The chemical problem at this site is its mixture. A binder for this acylphosphatase, from the Bacteroidota/Chlorobiota group, has to cover greasy side chains, an acidic patch and a proline-rich loop with one continuous surface. The binder is a nanobody, and both chains are numbered sequentially from their first residue.

Target sequence: MKKNNMMREWVTRHIIVRGRVQGVGFRVFVRDVAVAFDIRGWVKNNPDGSLELVAHGIKENFQSFVEQIEIGPPSSRVDQVEVQTSEIDTSDSMFRIIA

Starting nanobody sequence: QVQLQESGGGLVQAGGSLRLSCAVSGITFSAYNMYWYRQAPGKQRELVAIILVSGKAGYADSAKGRFTISRDNTKNTVYLQMDNLKPEDTAVYYCNAKRGGDGYWGQGTQVTVSS

Here is the predicted structure of the unmutated complex.
């Protein structure tokens, strides 16, 4: 049994968001919510109109983060959220918007 | 008719405190996630704090350690306690209620922090 096993479970997921999700302030919303729940990773717009993110954080906070992504900012319409496991390295402790 | 009414804004010196309130009627308040946003002159509206229906709170970097969001479901009210205020906190503050696709905004309250 590990002596310092106080660490919370961490998850990393790759997420694709579809709908009216570009040009509606969604990337800024994602970054702000990620900061609010201590989520690391990045978000970008894809050429096909979808939003793509990698998110890494403590499981409880990740659940709260995904709930907010499913809701989206006021001007958006979220039609689908696809969540898959990810092994992407997020060495920074930040969440950033990728152009 | 749904109504979100912010109050508690005003002029305060840097280092001071304010407590904002947002009283909500016309919806089942306990079923809505509640948000505080702010908009400074010439800037985009930005998220400040979230409180979920469960009571779990989250904060933007600019608010962490200085602001506390809370809710009282018996009074249908969400609060934002703002401590150690700075001139960059000057903005109109808006409360927002959202559940799934349903969303409602207040009309905002001005907070002005002088140096």
């Amino acid at each position: 049994m590990k002596k310092n096993n106080m660490m919370r479970e961490w998850v990393t997921r790759h997420i694709i968001v579809r709908g009216r999700v570009q040009g509606v302030g969604f990337r800024v919303f994602v970054r702000d919510v990620a900061v609010a729940f201590d989520i690391r990773g990045w978000v970008k717009n894809n050429p096909d109109g979808s939003l793509e993110l990698v998110a890494h954080g403590i499981k409880e906070n990740f659940q709260s983060f995904v709930e907010q992504i499913e809701i989206g900012p006021p001007s958006s319409r979220v039609d689908q959220v696809e969540v898959q496991t990810s092994e992407i390295d997020t060495s920074d402790s930040m969440f950033r918007i990728i152009a | 008719q749904v109504q979100l009414q912010e109050s508690g804004g005003g002029l305060v010196q840097a280092g001071g405190s304010l407590r904002l309130s947002c009283a909500v009627s016309g919806i089942t308040f306990s079923a809505y996630n509640m948000y505080w946003y702010r908009q400074a002159p010439g800037k985009q509206r930005e998220l400040v704090a979230i409180i979920l229906v469960s009571g779990k709170a989250g904060y933007a970097d600019s608010a962490k350690g200085r602001f506390t969001i809370s809710r009282d479901n018996t009074k249908n009210t969400v609060y934002l306690q703002m401590d150690n205020l700075k001139p960059e906190d000057t903005a109109v503050y808006y409360c927002n209620a959202k559940r799934g696709g349903d969303g409602y905004w207040g009309q905002g309250t001005q907070v002005t922090v002088s140096s």

On the target, helical residues Val33, Val35, Ala36 and Phe37 offer hydrophobic surface, while Asn61, Ser64 and Gln68 offer polar partners. Asp32, Asp38, Glu60 and Glu70 bring negative charge, and the loop Gly72-Pro73-Pro74 borders the site.

The starting nanobody meets the helices with Tyr35 on Gln68, Ile50 on Val33 and Phe37, and Lys56 among Phe37, Glu60, Asn61 and Ser64. Its framework Lys64 forms a salt bridge with target Asp38, and its CDR3 reaches the loop through Lys98. The complexes are computer models, and every statement of better or worse binding is a prediction drawn from them, not a measurement.

The starting nanobody is the first parent.

## Variant 1

Three CDR2 mutations go in together: Leu52Phe, Lys56Glu and Tyr59Phe. In the parent, Lys56 lies against target Phe37 and hydrogen-bonds to the backbone of Glu60 and to Asn61 and Ser64. Leu52 lightly touches Ser64, Glu67 and Gln68, and Tyr59 does the same with Val35 and Ala36.

With these mutations, the binder may well bind the target much less avidly, so the parent stays. The modelled placement is too uncertain to give new contacts. Replacing a positive side chain with a negative one near target Glu60 is a plausible problem, but the three changes cannot be separated.

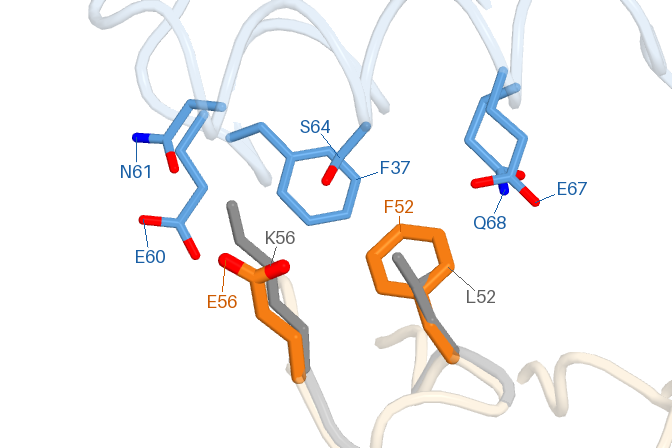
Binder mutations Lys56Glu and Leu52Phe, old side chains in gray and new ones in orange, laid onto the parent's pose near target Phe37, Glu60, Asn61, Ser64, Glu67 and Gln68 in blue. Here and below, any dashes link polar atoms that lie close in one sampled model; the text counts only contacts that most of the models share.

## Variant 2

Lys98Arg changes one CDR3 residue. The parent's Lys98 rests against target Ile71 and hydrogen-bonds to the backbone of Gly72.

The thing to know about Lys98Arg is that it is predicted to strengthen the interaction with the target, and by a large margin. This variant becomes the parent. Arg98 keeps the hydrogen bond to the Gly72 backbone and now lies against Pro73 and Pro74. The likely reason is that arginine keeps lysine's positive charge while its larger, flat end group covers more of the proline loop.

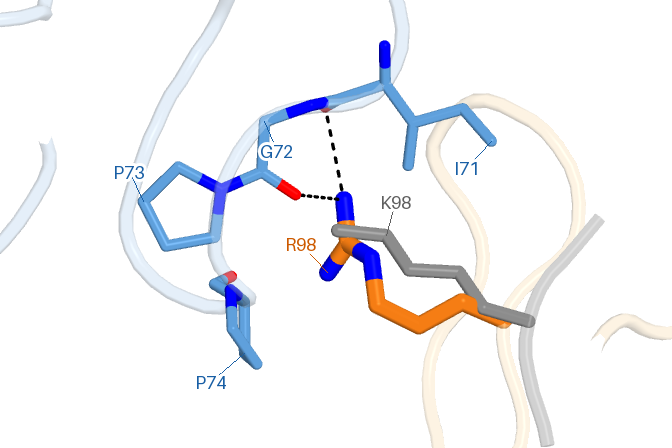
Lys98Arg in the binder's CDR3, beside target Ile71, Gly72, Pro73 and Pro74.

## Variant 3

Ala31Thr sits in CDR1, where the parent's Ala31 has no lasting contact with the target.

If Ala31Thr is made, the binder is expected to bind the target about equally well, and the parent is kept. Thr31 finds no stable target contact either. A small polar side chain replacing a small nonpolar one probably matters little where neither meets the target.

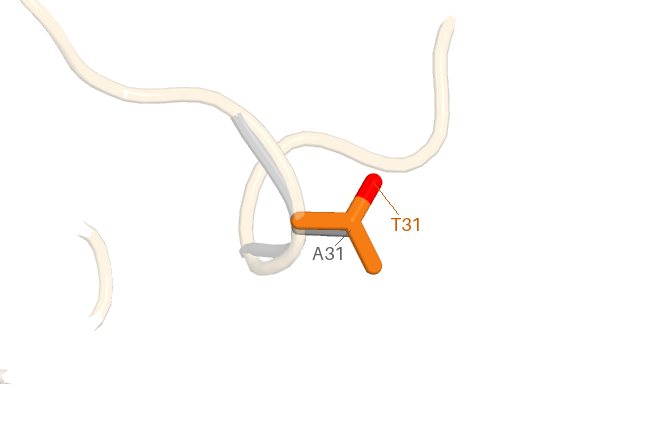
Ala31Thr in the binder's CDR1, with no target residue close enough to be drawn.

## Variant 4

This variant combines Gly58Arg in CDR2 with Arg98Met and Gly100Ser in CDR3. In the parent, Gly58 grazes target Ala36 and Phe37, Arg98 holds the Gly72 backbone and covers Pro73 and Pro74, and Gly100 lightly meets Ile71.

The triple variant should bind the target far less tightly than the parent, which therefore remains. No new contacts can be read with confidence. Losing the charge at position 98 and adding bulk at position 58 are both plausible causes, and nothing here divides the blame.

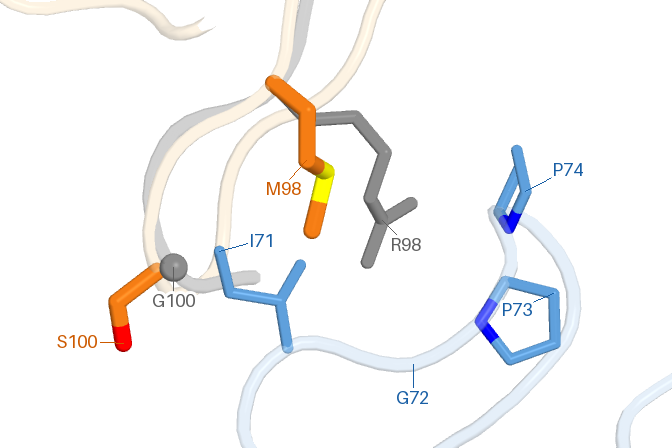
Arg98Met and Gly100Ser in the binder, laid onto the parent's pose near target Ile71, Gly72, Pro73 and Pro74.

## Variant 5

Ala31Ile, Val53Thr and Arg98Phe are made together. Neither Ala31 nor Val53 has a stable target contact in the parent; Arg98 has its Gly72 backbone hydrogen bond and its proline contacts.

The predicted grip of this variant on the target loosens greatly, and the parent is unchanged. Phe98 covers Ile71, Pro73 and Pro74 but has no hydrogen bond to Gly72, while Ile31 and Thr53 still meet nothing lasting. Hydrophobic cover at position 98 may not make up for the lost charge and hydrogen bond, though the other two mutations could also contribute.

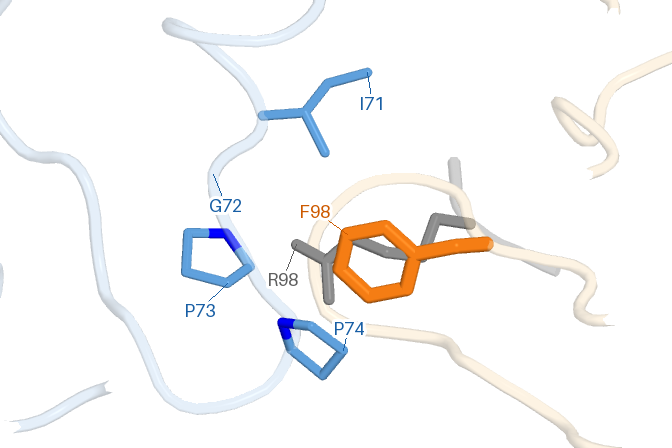
Arg98Phe in the binder, facing target Ile71, Gly72, Pro73 and Pro74.

## Variant 6

Arg98Glu is made alone, exchanging the side chain that bonds to the Gly72 backbone and lies on Pro73 and Pro74 for a shorter, acidic one.

With Arg98Glu, the binder may well bind the target far less avidly, and the parent stands. Glu98 only brushes Pro74. The reversed charge and the lost contacts both fit this result, since the surrounding target surface carries several acidic residues.

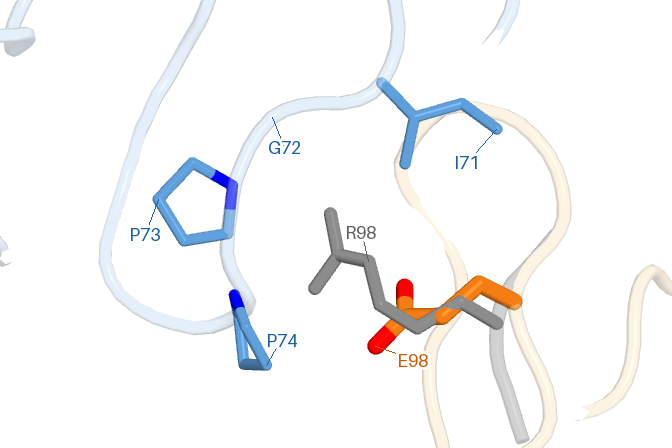
Arg98Glu in the binder, near target Ile71, Gly72, Pro73 and Pro74.

## Variant 7

Arg98Met, also made alone, puts a long, uncharged side chain where Arg98 bonds to the Gly72 backbone and covers the two prolines.

The thing to know about Arg98Met is that it is predicted to weaken the interaction with the target severely. The parent does not change. Met98 still rests on Pro74, but the hydrogen bond to Gly72 is gone, and binder Asp61 loses its contact with target Val35. Methionine's lack of charge and hydrogen-bonding ability is the likeliest fault.

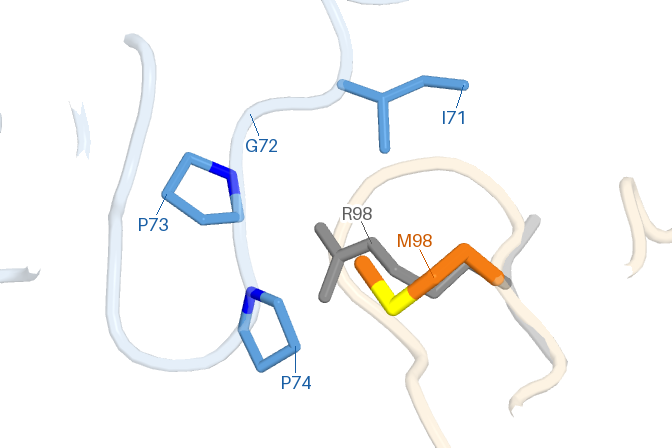
Arg98Met in the binder, beside target Ile71, Gly72, Pro73 and Pro74.

## Variant 8

Arg98Val replaces the same arginine, with its Gly72 hydrogen bond and proline contacts, by a short, branched hydrophobic residue.

If Arg98Val is made, the binder is expected to bind the target worse, and the parent is retained. Val98 makes only a light touch on Ile71. It is probably too short and too nonpolar to replace arginine. The contacts do not explain why this predicted loss is smaller than that of Arg98Met.

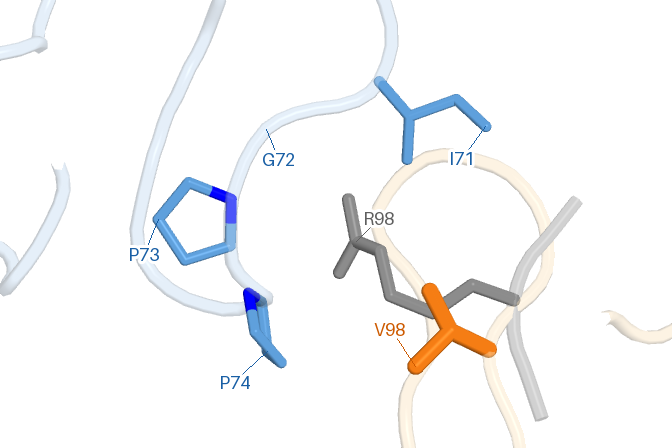
Arg98Val in the binder, near target Ile71, Gly72, Pro73 and Pro74.

## Variant 9

Met34Phe in CDR1 joins Arg98Tyr and Gly103Glu in CDR3. Of the parent residues, only Arg98 has stable target contacts, with Gly72, Pro73 and Pro74.

The combined variant should bind the target far less tightly than the parent, which stays in place. The model does not settle on a reliable arrangement, so the new contacts remain unknown. Loss of arginine's positive charge is one reasonable suspect, but Met34Phe and Gly103Glu are not tested separately.

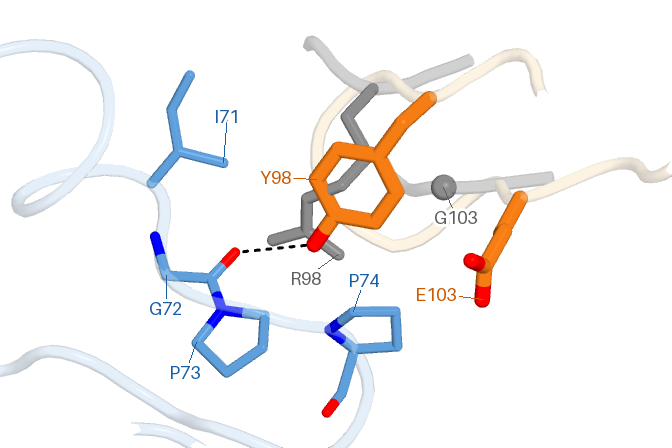
Arg98Tyr and Gly103Glu in the binder, with target Ile71, Gly72, Pro73 and Pro74.

## Variant 10

Asn33His, Tyr35Phe and Gly58Ala are combined. The parent's Asn33 lightly touches target Gln68 and Ile71, Tyr35 both covers and hydrogen-bonds to Gln68, and Gly58 skims Ala36 and Phe37.

The predicted grip of this variant on the target loosens greatly, leaving the parent as it was. His33 gains a hydrogen bond to Glu67, and Ala58 sits more firmly against Ala36 and Phe37. However, Phe35 keeps only its nonpolar contact with Gln68, and Lys56 loses its contacts along Phe37 and Ser64. The gains apparently do not cover these losses, but no single mutation can be held responsible.

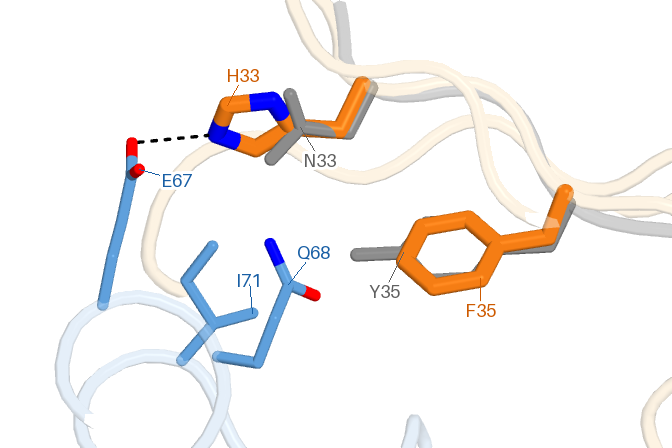
Asn33His and Tyr35Phe in the binder, near target Glu67, Gln68 and Ile71.

## Variant 11

Ala31Thr returns, now with Gly100Arg and Gly103Asp in CDR3. In the parent, Gly100 barely meets target Ile71, and Ala31 and Gly103 have no stable contact.

With these three mutations, the binder may well bind the target more avidly, and this variant becomes the parent. Arg100 hydrogen-bonds to the backbone of Val78, and Asp103 rests against Pro74. Arg98 gives up its hydrogen bond to the Gly72 backbone, and Thr31 still touches nothing lasting. The new CDR3 contacts plausibly outweigh that loss, though their shares cannot be told apart here.

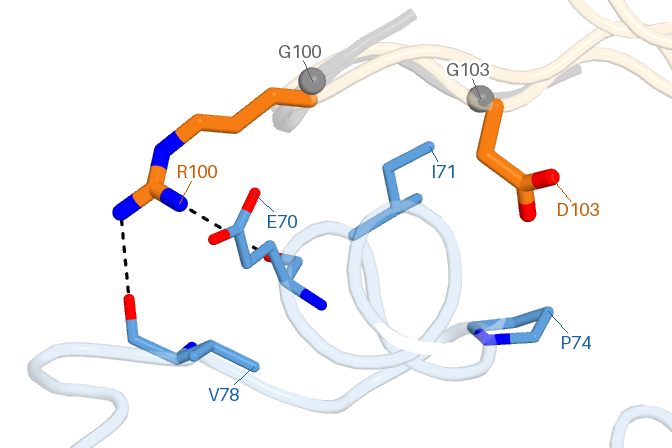
Gly100Arg and Gly103Asp in the binder, near target Glu70, Ile71, Pro74 and Val78.

## Variant 12

Arg100Gly removes the side chain that hydrogen-bonds to the Val78 backbone, leaving Thr31 and Asp103 in place.

The thing to know about Arg100Gly is that it is predicted to weaken the interaction with the target by a large margin. The parent keeps its arginine. Gly100 has only a faint contact with Ile71. Glycine has no side chain to supply the lost hydrogen bond or positive charge, which suggests that Arg100 matters greatly in this parent.

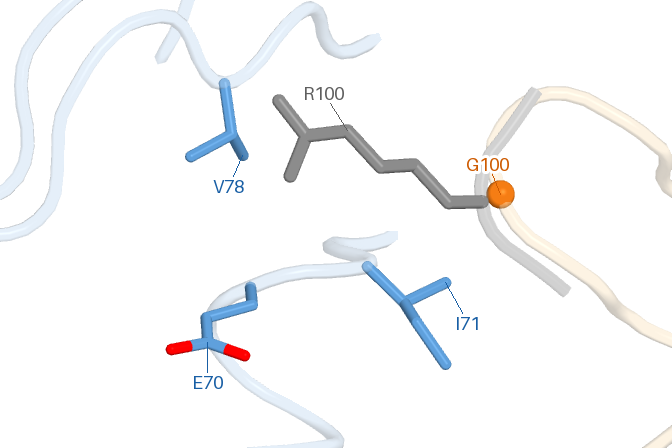
Arg100Gly in the binder, beside target Glu70, Ile71 and Val78.

## Variant 13

Gly58Tyr places a large aromatic residue where the parent's Gly58 only skims target Ala36 and Phe37.

If Gly58Tyr is made, the binder is expected to bind the target far worse, so the parent holds. Yet Tyr58 covers Ala36, Phe37 and Asn61 and hydrogen-bonds to Asn61, and Arg98 regains its bond to the Gly72 backbone. Against this, Leu52 loses Phe37, and Lys56 loses its contacts along Phe37 and Asn61. Crowding by the large ring is a possible reason, but the contacts alone do not account for so large a drop.

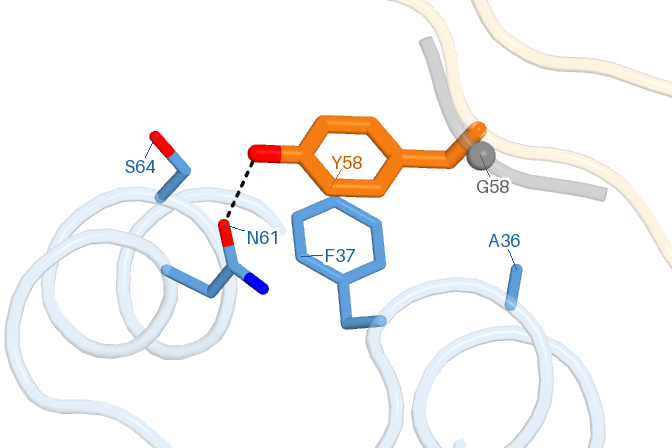
Gly58Tyr in the binder's CDR2, near target Ala36, Phe37, Asn61 and Ser64.

## Variant 14

Tyr35Phe tests one hydroxyl group. The parent's Tyr35 lies against target Gln68 and hydrogen-bonds to it.

The Tyr35Phe variant should bind the target less tightly than the parent, which is kept. Phe35 only grazes Gln68, and the hydrogen bond is absent. Since phenylalanine keeps the aromatic ring, the missing hydroxyl is the likely reason.

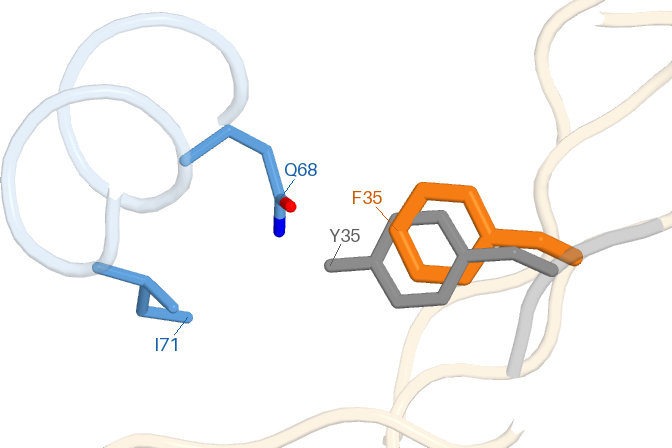
Tyr35Phe in the binder's CDR1, near target Gln68 and Ile71.

## Variant 15

Gly58Leu puts a branched hydrophobic side chain at the CDR2 position that lightly touches target Ala36 and Phe37.

The predicted grip of the Gly58Leu variant on the target loosens greatly, and the parent remains. No dependable set of new contacts emerges. Leucine's added bulk may not fit here, despite the hydrophobic surface nearby.

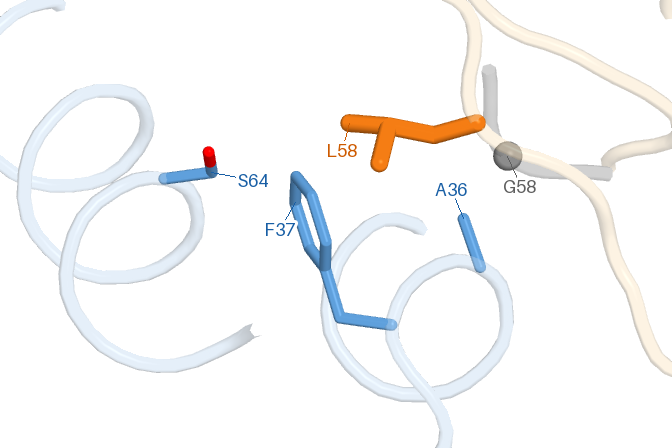
Gly58Leu in the binder, beside target Ala36, Phe37 and Ser64.

## Variant 16

Ile50Phe enlarges a CDR2 residue that rests on target Val33 and Phe37.

With Ile50Phe, the binder may well bind the target far less avidly, and the parent is unchanged. Phe50 meets Ala36 and Phe37 but loses Val33, while binder Trp105 gains contact with Pro74. The larger ring probably fits this place less well than isoleucine, although the contact changes look modest beside the predicted loss.

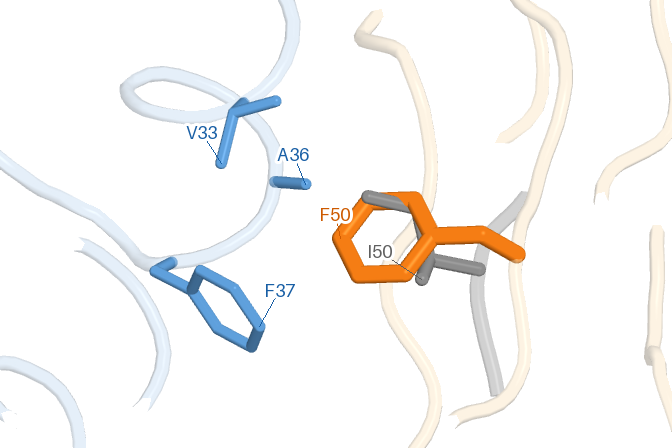
Ile50Phe in the binder, near target Val33, Ala36 and Phe37.

## What this target wants

The best design overall is the parent from Variant 11, predicted to bind far better than the starting nanobody. It carries Ala31Thr, Lys98Arg, Gly100Arg and Gly103Asp.

Final nanobody sequence: QVQLQESGGGLVQAGGSLRLSCAVSGITFSTYNMYWYRQAPGKQRELVAIILVSGKAGYADSAKGRFTISRDNTKNTVYLQMDNLKPEDTAVYYCNARRRGDDYWGQGTQVTVSS

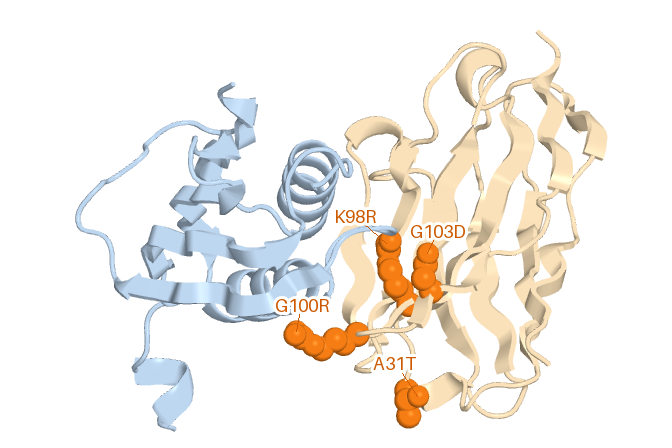
The whole final complex, with the target in pale blue, the binder in pale orange and the side chains that differ from the start as orange spheres.

The predictions favor a positively charged CDR3 against the target's loop and nearby strand. Position 98 wants arginine: lysine is predicted to be weaker, and glutamate, methionine and valine each lose ground when tested alone. Phenylalanine and tyrosine also appear in losing variants, but only in company. In the final model, Arg98 rests on target Ile71 and Pro74 without its earlier hydrogen bond to Gly72, so that bond is not its only possible value. Position 100 also favors arginine, which reaches the Val78 backbone. Asp103 touches Pro74, but its own contribution is unproven.

On the helical side, the predictions favor tyrosine at position 35, for its hydrogen bond to Gln68, and isoleucine at position 50, against Val33 and Phe37. Position 58 is best left as glycine: tyrosine and leucine each fail alone, and alanine and arginine appear only in losing combinations. Lys56 is worth keeping for its contacts with Phe37, Asn61 and Ser64, though its replacement is tested only alongside other changes. Position 31 appears tolerant of threonine and offers little to gain.

What to avoid, then, is acidic or purely hydrophobic replacement of Arg98, and added bulk at positions 50 and 58, even where it brings new contacts.